# Tuning a nanobody against ribosomal protein bS18

The target was bS18, a protein of the small subunit of the bacterial ribosome. Its binding site lay along a helix running through Arg49, Thr52, Thr53, Lys56, Gln57, Val60 and Leu61, with loop residues such as Tyr19 nearby.

Target sequence: MRRKQRKRAKPPVDLRFDYKEPESFRSYITEHGKIIPRRVTGLNTFQQRQLTTAVKQARVLAFLPFTTKHISRGEV

Starting nanobody: QVQLVESGGGVVQAGGSLRLSCAASGSILRILLGAWYRQAPGNVRRLVAAIVPSNGFTNYEDSVRGRFTISRDNAENTVSLQMNSLKPEDTAIYYCNVLSLNLDTLDLEDSWGQGTQVTVSS

Modelled complex:
């Protein structure tokens, strides 16, 4: 039925995120690096907090690109 | 709510040192990311230094690398920036930024200090 909202695949309950491995959370951020809200991700509250933490750490430690600052070479 | 208290700013001669402190209070908390930013007049706020306390990993802006050291005091929930060999171009308002986990509520909080002025005279 076309009225039912398409479900995002439920993440595994043991899914965890690491700021050093942005591939672990790439599908949970937008192409501009914004964190997708919990209502869309289907993550539990613990996982969503861990996602938020990992993304913010990755931004500051230069594992994610910035739109306004050149992230380069040896700054980690 | 997490409250940040910044201290240690002021006026210093070139070549001198200052130590900035940022104390997080108001809850039992775990600091997940500590950072210092600075903003000179007419410029954007830029990252100076950051630390991930769980593994001690740090990042520094190139212009301060080797002169500034970011650290964290677990017992005081404090993020500090030791600034040595200060130059006039280090003159700016310095802002503390802390991402913390409230251990009572399990909420994340991204907190900013009010800013502290650092002025380096020649």
């Amino acid at each position: 039925m076309r009225r039912k909202q398409r479900k995002r695949a439920k993440p595994p309950v043991d899914l965890r995120f690491d700021y050093k491995e942005p591939e672990s959370f790439r599908s949970y951020i937008t192409e501009h690096g914004k964190i997708i809200p919990r209502r869309v991700t289907g993550l539990n509250t613990f996982q969503q907090r861990q996602l938020t933490t990992a993304v913010k750490q990755a931004r500051v430690l230069a594992f994610l690109p910035f739109t306004t600052k050149h992230i380069s070479r040896g700054e980690v | 709510q997490v409250q940040l208290v910044e201290s240690g700013g002021g006026v210093v001669q070139a070549g001198g040192s200052l130590r900035l402190s940022c104390a997080a209070s108001g809850s039992i908390l775990r600091i997940l990311l500590g950072a210092w930013y600075r903003q000179a007049p007419g410029n954007v706020r830029r990252l100076v230094a950051a630390i991930v306390p769980s593994n001690g990993f740090t990042n520094y802006e190139d212009s301060v690398r080797g002169r500034f050291t970011i650290s964290r005091d677990n017992a005081e929930n404090t993020v500090s920036l030791q600034m040595n060999s200060l130059k006039p171009e280090d003159t700016a308002i310095y802002y503390c930024n802390v991402l913390s986990l409230n251990l009572d509520t399990l909420d994340l909080e991204d907190s900013w200090g009010q800013g502290t002025q650092v002025t380096v005279s020649s």

Residues are numbered sequentially along each chain, without an antibody numbering scheme. All structures and binding outcomes here came from computation, and none was measured.

The nanobody began with CDR1 over the middle of the helix, CDR2 at the Leu61 end and CDR3 toward the Arg49 end. Each variant was built on, and compared with, the best design so far, called the template. Replacements always refer to the nanobody.

## 1. S54K and F57V

The binder with S54K and F57V was predicted to outbind the starting design. In CDR2, Phe57 had rested against the target's Leu61 and Phe63, whereas the smaller Val57 reached only Leu61. Neither serine nor lysine at 54 made a steady contact, so the contacts did not explain the gain. Both replacements entered the template.

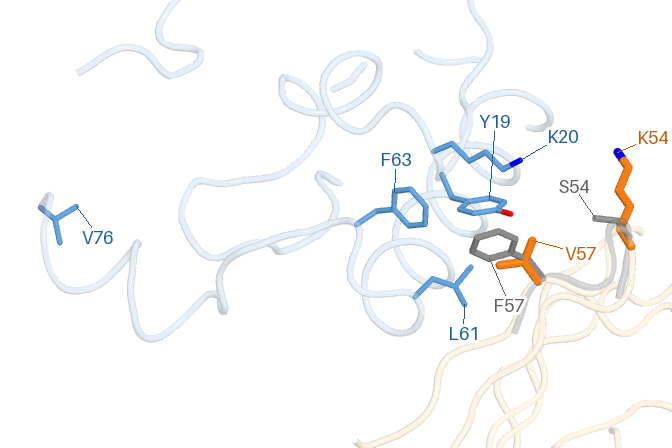
F57V and S54K near the target's Tyr19, Lys20, Leu61 and Phe63, with old side chains in gray, new ones in orange and target residues in blue. Each close-up shows one of several predicted models, with close polar atoms joined by dashes; only those that persist from model to model count as bonds in the text.

## 2. L32Q and L101F

With L32Q and L101F in place, predicted binding fell. Gln32 in CDR1 kept leucine's contact with the target's Thr53 and its backbone hydrogen bond to Gln57. Phe101 in CDR3 leaned on the target's Arg49, which leucine had only grazed. A polar amide may suit position 32 less well, but no lost contact accounted for the drop.

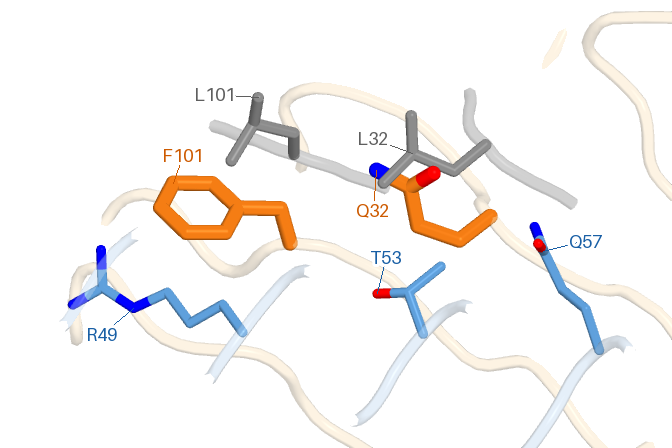
L32Q and L101F beside the target's Arg49, Thr53 and Gln57.

## 3. L108I and D110E

L108I and D110E seemed to hurt predicted binding badly, and the complex could not be modelled reliably. In CDR3, Leu108 had lain against the target's Arg49 and Thr52, while Asp110 formed a salt bridge with Lys56. Both replacements preserved the chemistry, which suggested that branching or reach mattered at one or both positions.

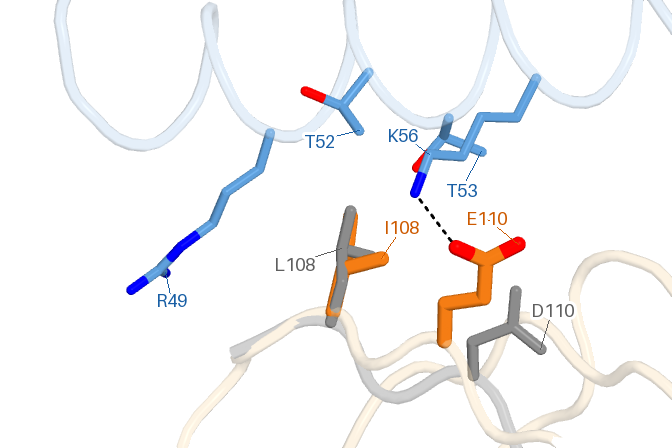
L108I and D110E with the target's Arg49, Thr52, Thr53 and Lys56.

## 4. V52R and L108G

For V52R with L108G, the computed verdict was a heavy loss, with no dependable pose. Val52 in CDR2 had nestled against the target's Gln57 and Leu61, where a long, charged arginine might fit poorly. Glycine removed the side chain that had covered Arg49 and Thr52. Either could have been responsible.

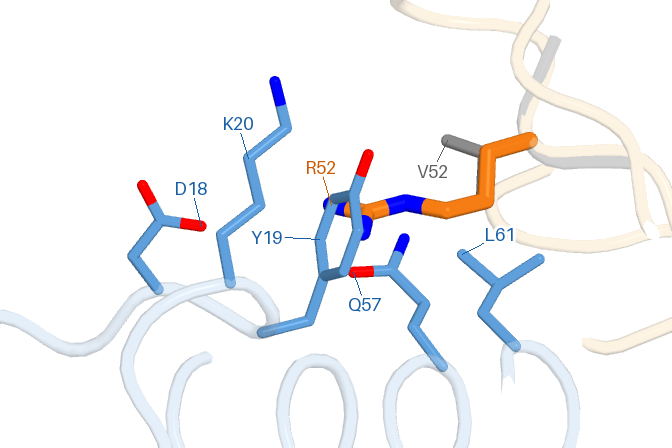
V52R laid onto the earlier design's pose, near the target's Tyr19, Gln57 and Leu61.

## 5. V57F and L108Q

The binder carrying V57F and L108Q was predicted to fall far short of the template, and its placement was uncertain. Phe57 had already been accommodated beside the target's Leu61 in the starting design. Suspicion therefore fell more on Gln108, which offered a polar amide where leucine had packed against Arg49 and Thr52.

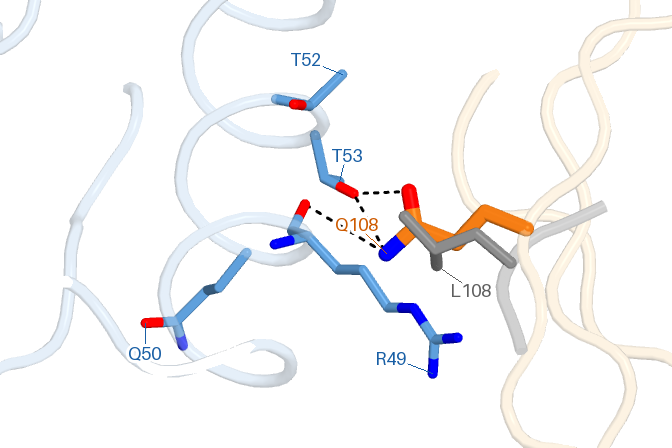
L108Q among the target's Arg49, Gln50, Thr52 and Thr53.

## 6. V57W and D110Y

Once V57W and D110Y were introduced, expected binding dropped sharply and no convincing pose emerged. Tyrosine lacked the negative charge that had paired Asp110 with the target's Lys56. Tryptophan also brought a large double ring to valine's place beside Leu61, so the damage could not be assigned to one change.

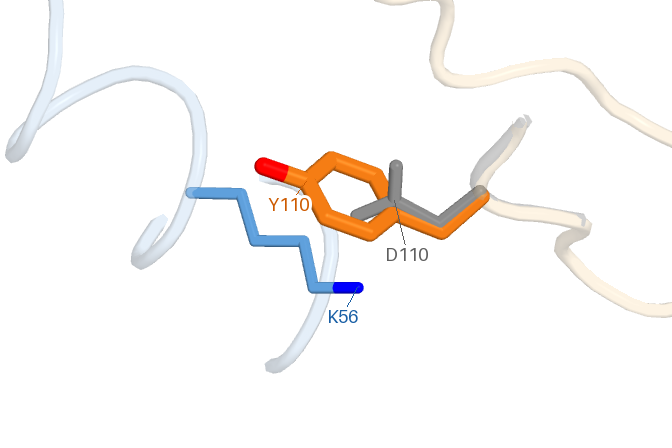
D110Y laid onto the earlier design's pose, next to the target's Lys56.

## 7. L33V and N59F

L33V and N59F appeared very harmful in the prediction, leaving the binding geometry unresolved. Leu33 in CDR1 had spanned the target's Lys56, Gln57 and Val60, and valine has less reach. Asn59 in CDR2 had touched Leu61 and hydrogen-bonded to the backbone of Val60, a bond that a phenylalanine side chain cannot make.

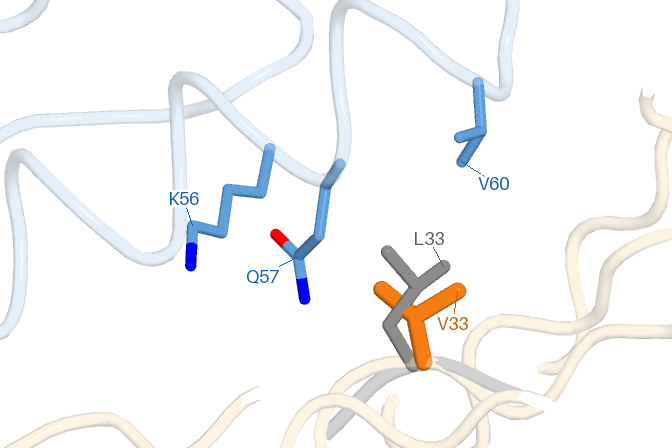
L33V laid onto the earlier design's pose, facing the target's Lys56, Gln57 and Val60.

## 8. V57W and L106E

Pairing V57W with L106E brought a large predicted loss, without a trustworthy model of the complex. Leu106 in CDR3 had bonded to the target's Arg49 through its backbone, which glutamate could in principle also do. That made tryptophan's bulk near Leu61 the likelier problem, although it was never tested alone.

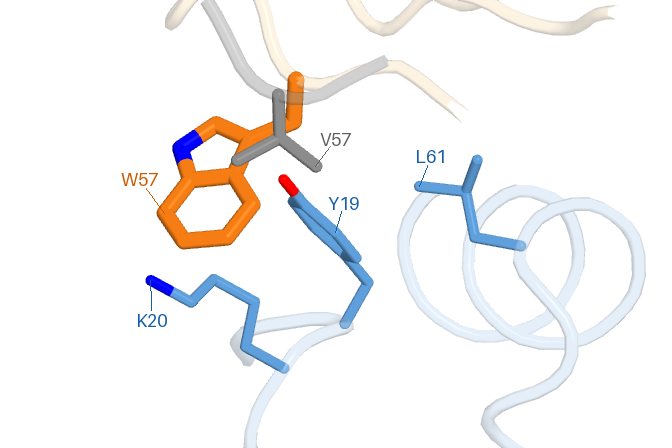
V57W near the target's Tyr19, Lys20 and Leu61.

## 9. R30S and N55D

The variant with R30S and N55D was predicted to bind better than the template. Asp55 in CDR2 kept asparagine's hydrogen bond to the target's Tyr19, packed against that residue and added a salt bridge to Lys20. Val52 also reached Tyr19, although Leu33 lost touch with Lys56 and Ala50 with Val60.

Position 30 made no steady contact before or after. The new charge pair was the most plausible explanation, but shedding an arginine could also have helped against such a basic target. Both replacements were carried forward.

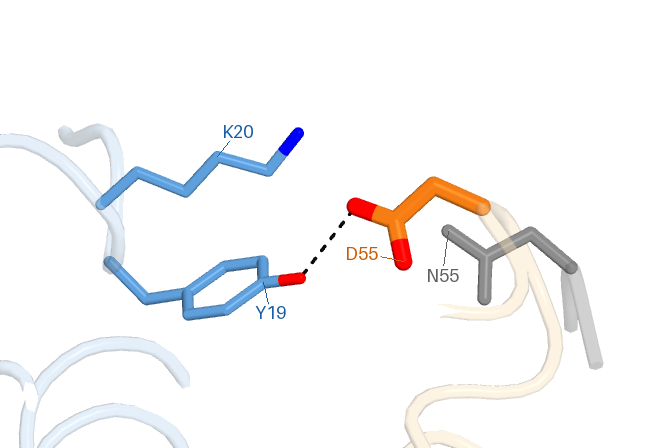
N55D alongside the target's Tyr19 and Lys20.

## 10. L33A and N59Y

With L33A and N59Y, computed binding fell steeply. The nanobody shifted, and the small Ala33 kept the target's Val60 but lost Gln57. Tyr59 lay against Thr67, giving up asparagine's hydrogen bond to Val60 and its contact with Leu61. The binder's Leu32, Leu47 and Val52 also lost packing, and a new contact between Leu108 and the target's Lys56 apparently did not compensate.

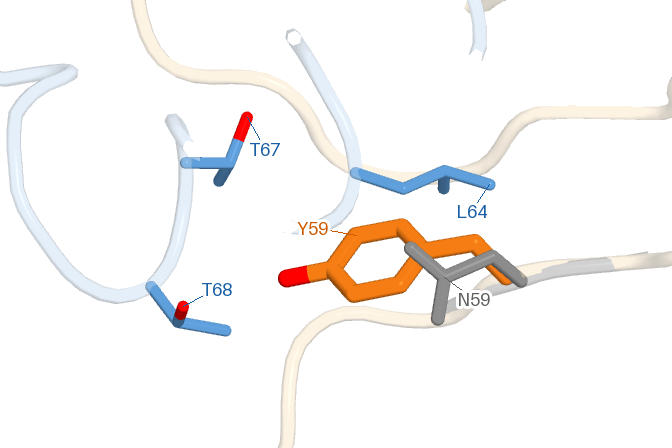
N59Y near the target's Leu64, Thr67 and Thr68, with the old binder laid onto the new pose.

## 11. L32I and L33V

L32I and L33V seemed to cost a great deal of predicted binding. Both residues kept their target partners, and Ile32 even added packing on Gln57. Elsewhere, Ala50 regained the target's Val60, while Asp55 lost its packing on Tyr19 and Leu99 its contact with Thr53. Isoleucine and valine branch close to the backbone and may have subtly changed how CDR1 sat, though the contacts hardly explained so large a drop.

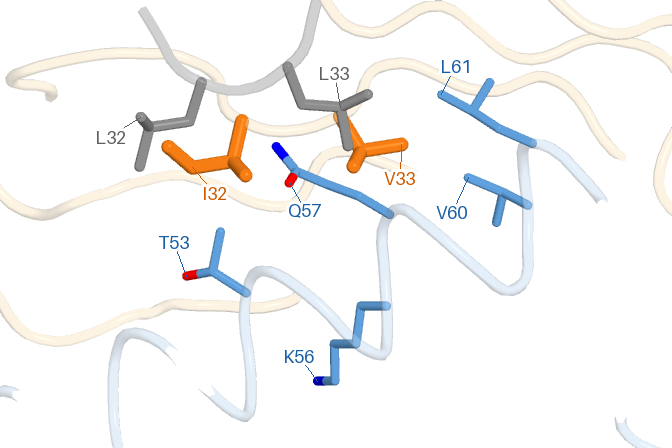
L32I and L33V along the target's Thr53, Lys56, Gln57, Val60 and Leu61.

## 12. L29A and L103R

The computed verdict on L29A and L103R was a gain. Neither position 29 in CDR1 nor position 103 in CDR3 touched the target steadily, before or after, so the interface offered no explanation. An indirect effect on loop shape was possible. The template took on both replacements.

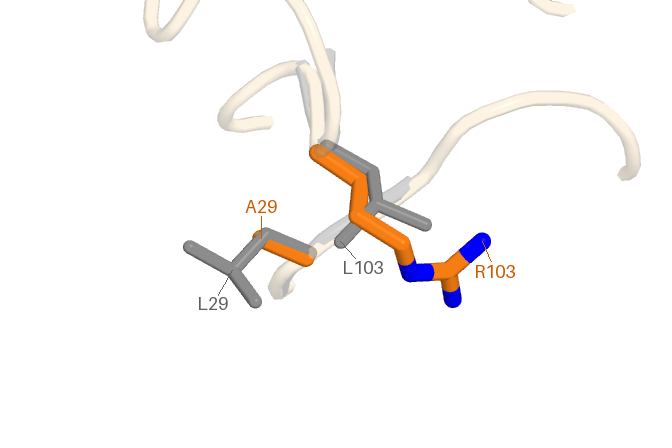
L29A and L103R with the old binder laid onto the new pose and no target residue close enough to draw.

## 13. L32M and L33W

The binder with L32M and L33W was predicted to underperform the template by a wide margin, and could not be placed with confidence. The two leucines had fitted against the target's Thr53, Gln57 and Val60. Flexible methionine and bulky tryptophan were still hydrophobic, suggesting that this part of the helix also demanded a particular shape.

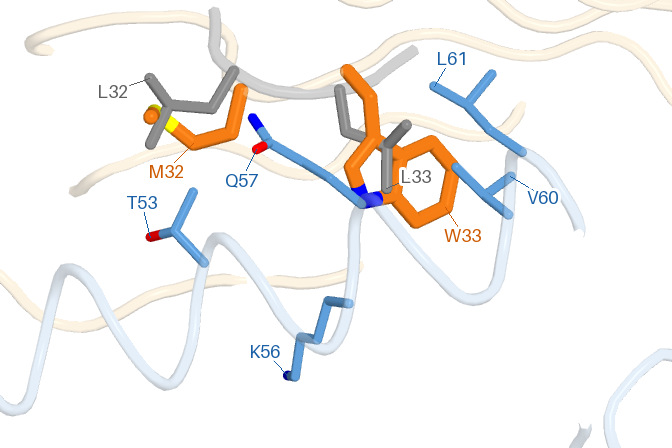
L32M and L33W by the target's Thr53, Lys56, Gln57, Val60 and Leu61.

## 14. L32I and D55V

With L32I and D55V present, modelled binding declined severely. The pose moved, and Ile32 still touched the target's Thr53 but lost the backbone hydrogen bond to Gln57. Nonpolar Val55 could form neither the hydrogen bond to Tyr19 nor the salt bridge to Lys20, and only brushed Tyr19. Val52 lost that tyrosine too, so two regions of the interface suffered together.

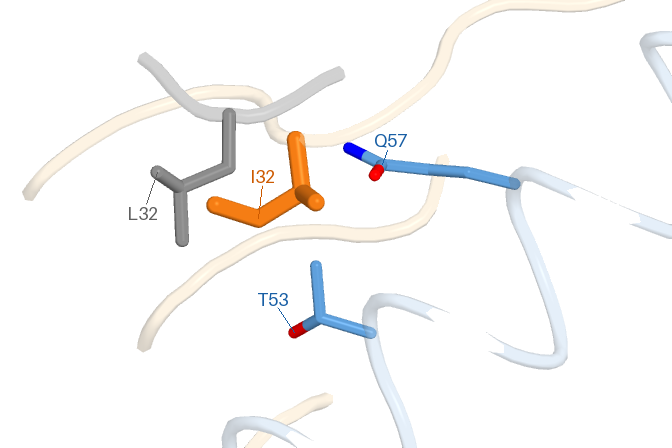
L32I beside the target's Thr53 and Gln57.

## 15. L101E and L106Y

L101E and L106Y seemed to make little difference to predicted binding, and the template stayed. Glu101 made no steady contact, despite a charge that might have attracted the target's Arg49. Tyr106 only skimmed that arginine and lost the backbone hydrogen bond, which was apparently dispensable in this variant.

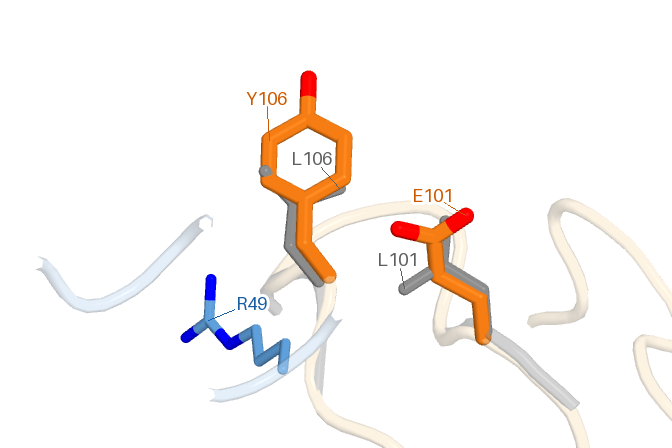
L101E and L106Y around the target's Arg49.

## 16. T58S and L106V

T58S with L106V came out about neutral in the prediction, and neither was adopted. Ser58 in CDR2, like threonine before it, had only a glancing contact with the target's Leu61. Val106 kept the backbone hydrogen bond to Arg49 and added some packing there, without evident benefit.

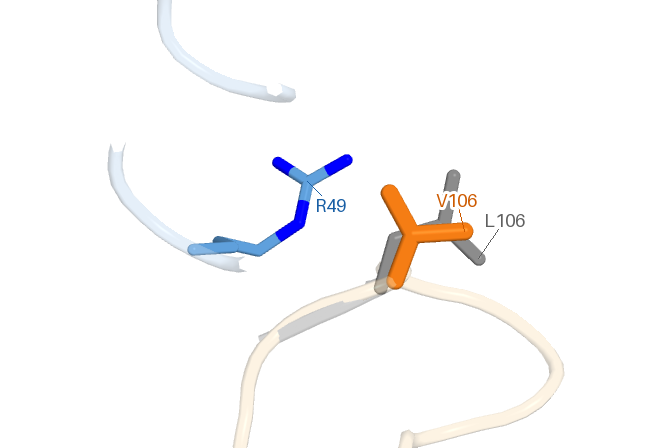
L106V next to the target's Arg49.

## 17. V57E and L106E

The binder with V57E and L106E was expected to roughly match the template, which was retained. Glu57 kept the contact with the target's Leu61 and also lay against Lys20, without forming a salt bridge. Glu106 preserved the backbone bond to Arg49. Its tolerance here strengthened the case against Trp57 in variant 8, although the template had changed since then.

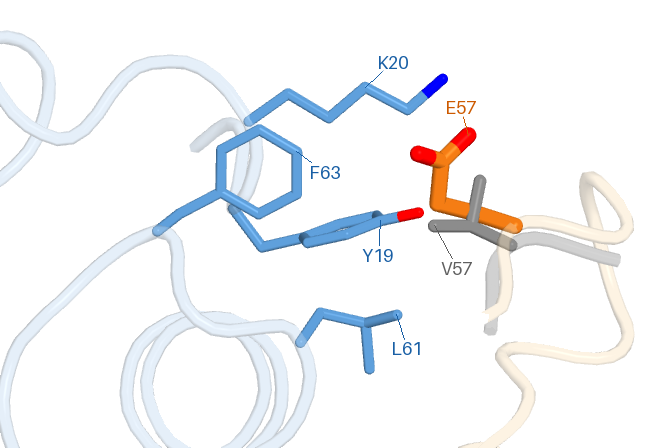
V57E among the target's Tyr19, Lys20, Leu61 and Phe63.

## 18. L99I and D110S

With L99I and D110S in CDR3, predicted binding plunged. The nanobody moved, and neither new residue held a steady contact. Leu99 had packed on the target's Thr53 and Lys56, while Asp110 had paired with that lysine's charge. Losing both holds on Lys56 probably loosened the loop's grip.

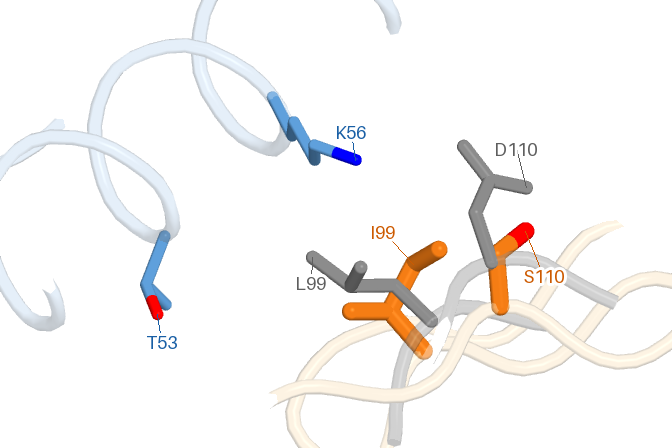
L99I and D110S near the target's Thr53 and Lys56.

## 19. V57M and L108Y

V57M and L108Y appeared to weaken predicted binding greatly, despite several new contacts. Met57 extended beyond the target's Leu61 to Lys20 and Phe63. Tyr108 kept Arg49 but traded Thr52 for Thr53. The binder's Asp107 gained a salt bridge to Arg49, while Val52 lost Gln57. Every variant replacing Leu108 had fared badly, hinting that its fit mattered more than added contacts, though it was never changed alone.

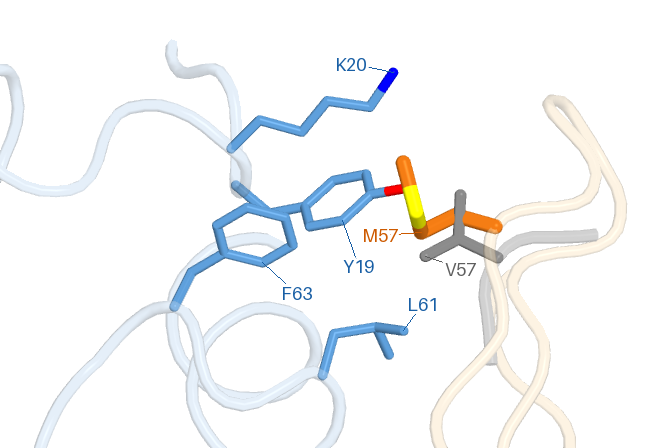
V57M beside the target's Tyr19, Lys20, Leu61 and Phe63.

## The resulting nanobody

The best design overall was variant 12, carrying L29A, R30S, S54K, N55D, F57V and L103R. It was predicted to bind far better than the start, with moderate confidence in the modelled interface.

Final sequence: QVQLVESGGGVVQAGGSLRLSCAASGSIASILLGAWYRQAPGNVRRLVAAIVPKDGVTNYEDSVRGRFTISRDNAENTVSLQMNSLKPEDTAIYYCNVLSLNRDTLDLEDSWGQGTQVTVSS

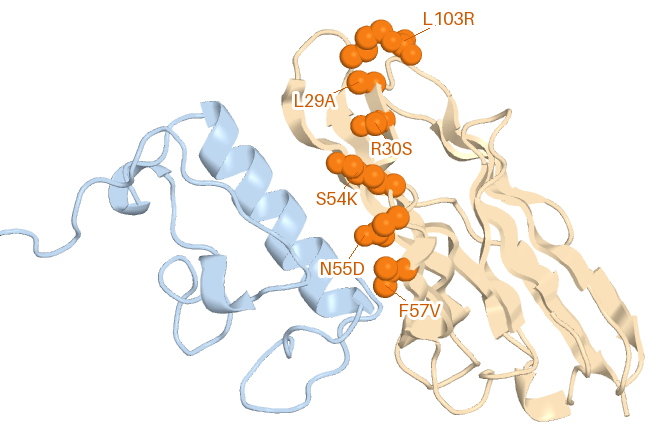
The whole final complex, with the target in pale blue, the binder in pale orange and side chains that differ from the start as orange spheres.

## What bS18 wants from a binder

The predictions favored leucines along the target helix: the binder's Leu32 on Thr53, Leu33 on Gln57 and Val60, Leu99 on Thr53 and Lys56, and Leu108 on Arg49 and Thr52. Framework residue Leu47, with Ala50, Val52 and Val57 in CDR2, completed the hydrophobic cover around Val60 and Leu61.

They also favored short polar side chains with specific partners: Asp55 for the target's Tyr19 and Lys20, Asp110 for Lys56, and Asn59 for the backbone of Val60. Position 106 was permissive, and position 57 accepted valine or glutamate.

Replacements came in pairs, so individual blame remained an inference. Still, the predictions argued against reshaping the four helix-facing leucines, even conservatively, and against replacing either aspartate. They also discouraged aromatic rings at 59, tryptophan at 57 and arginine at 52.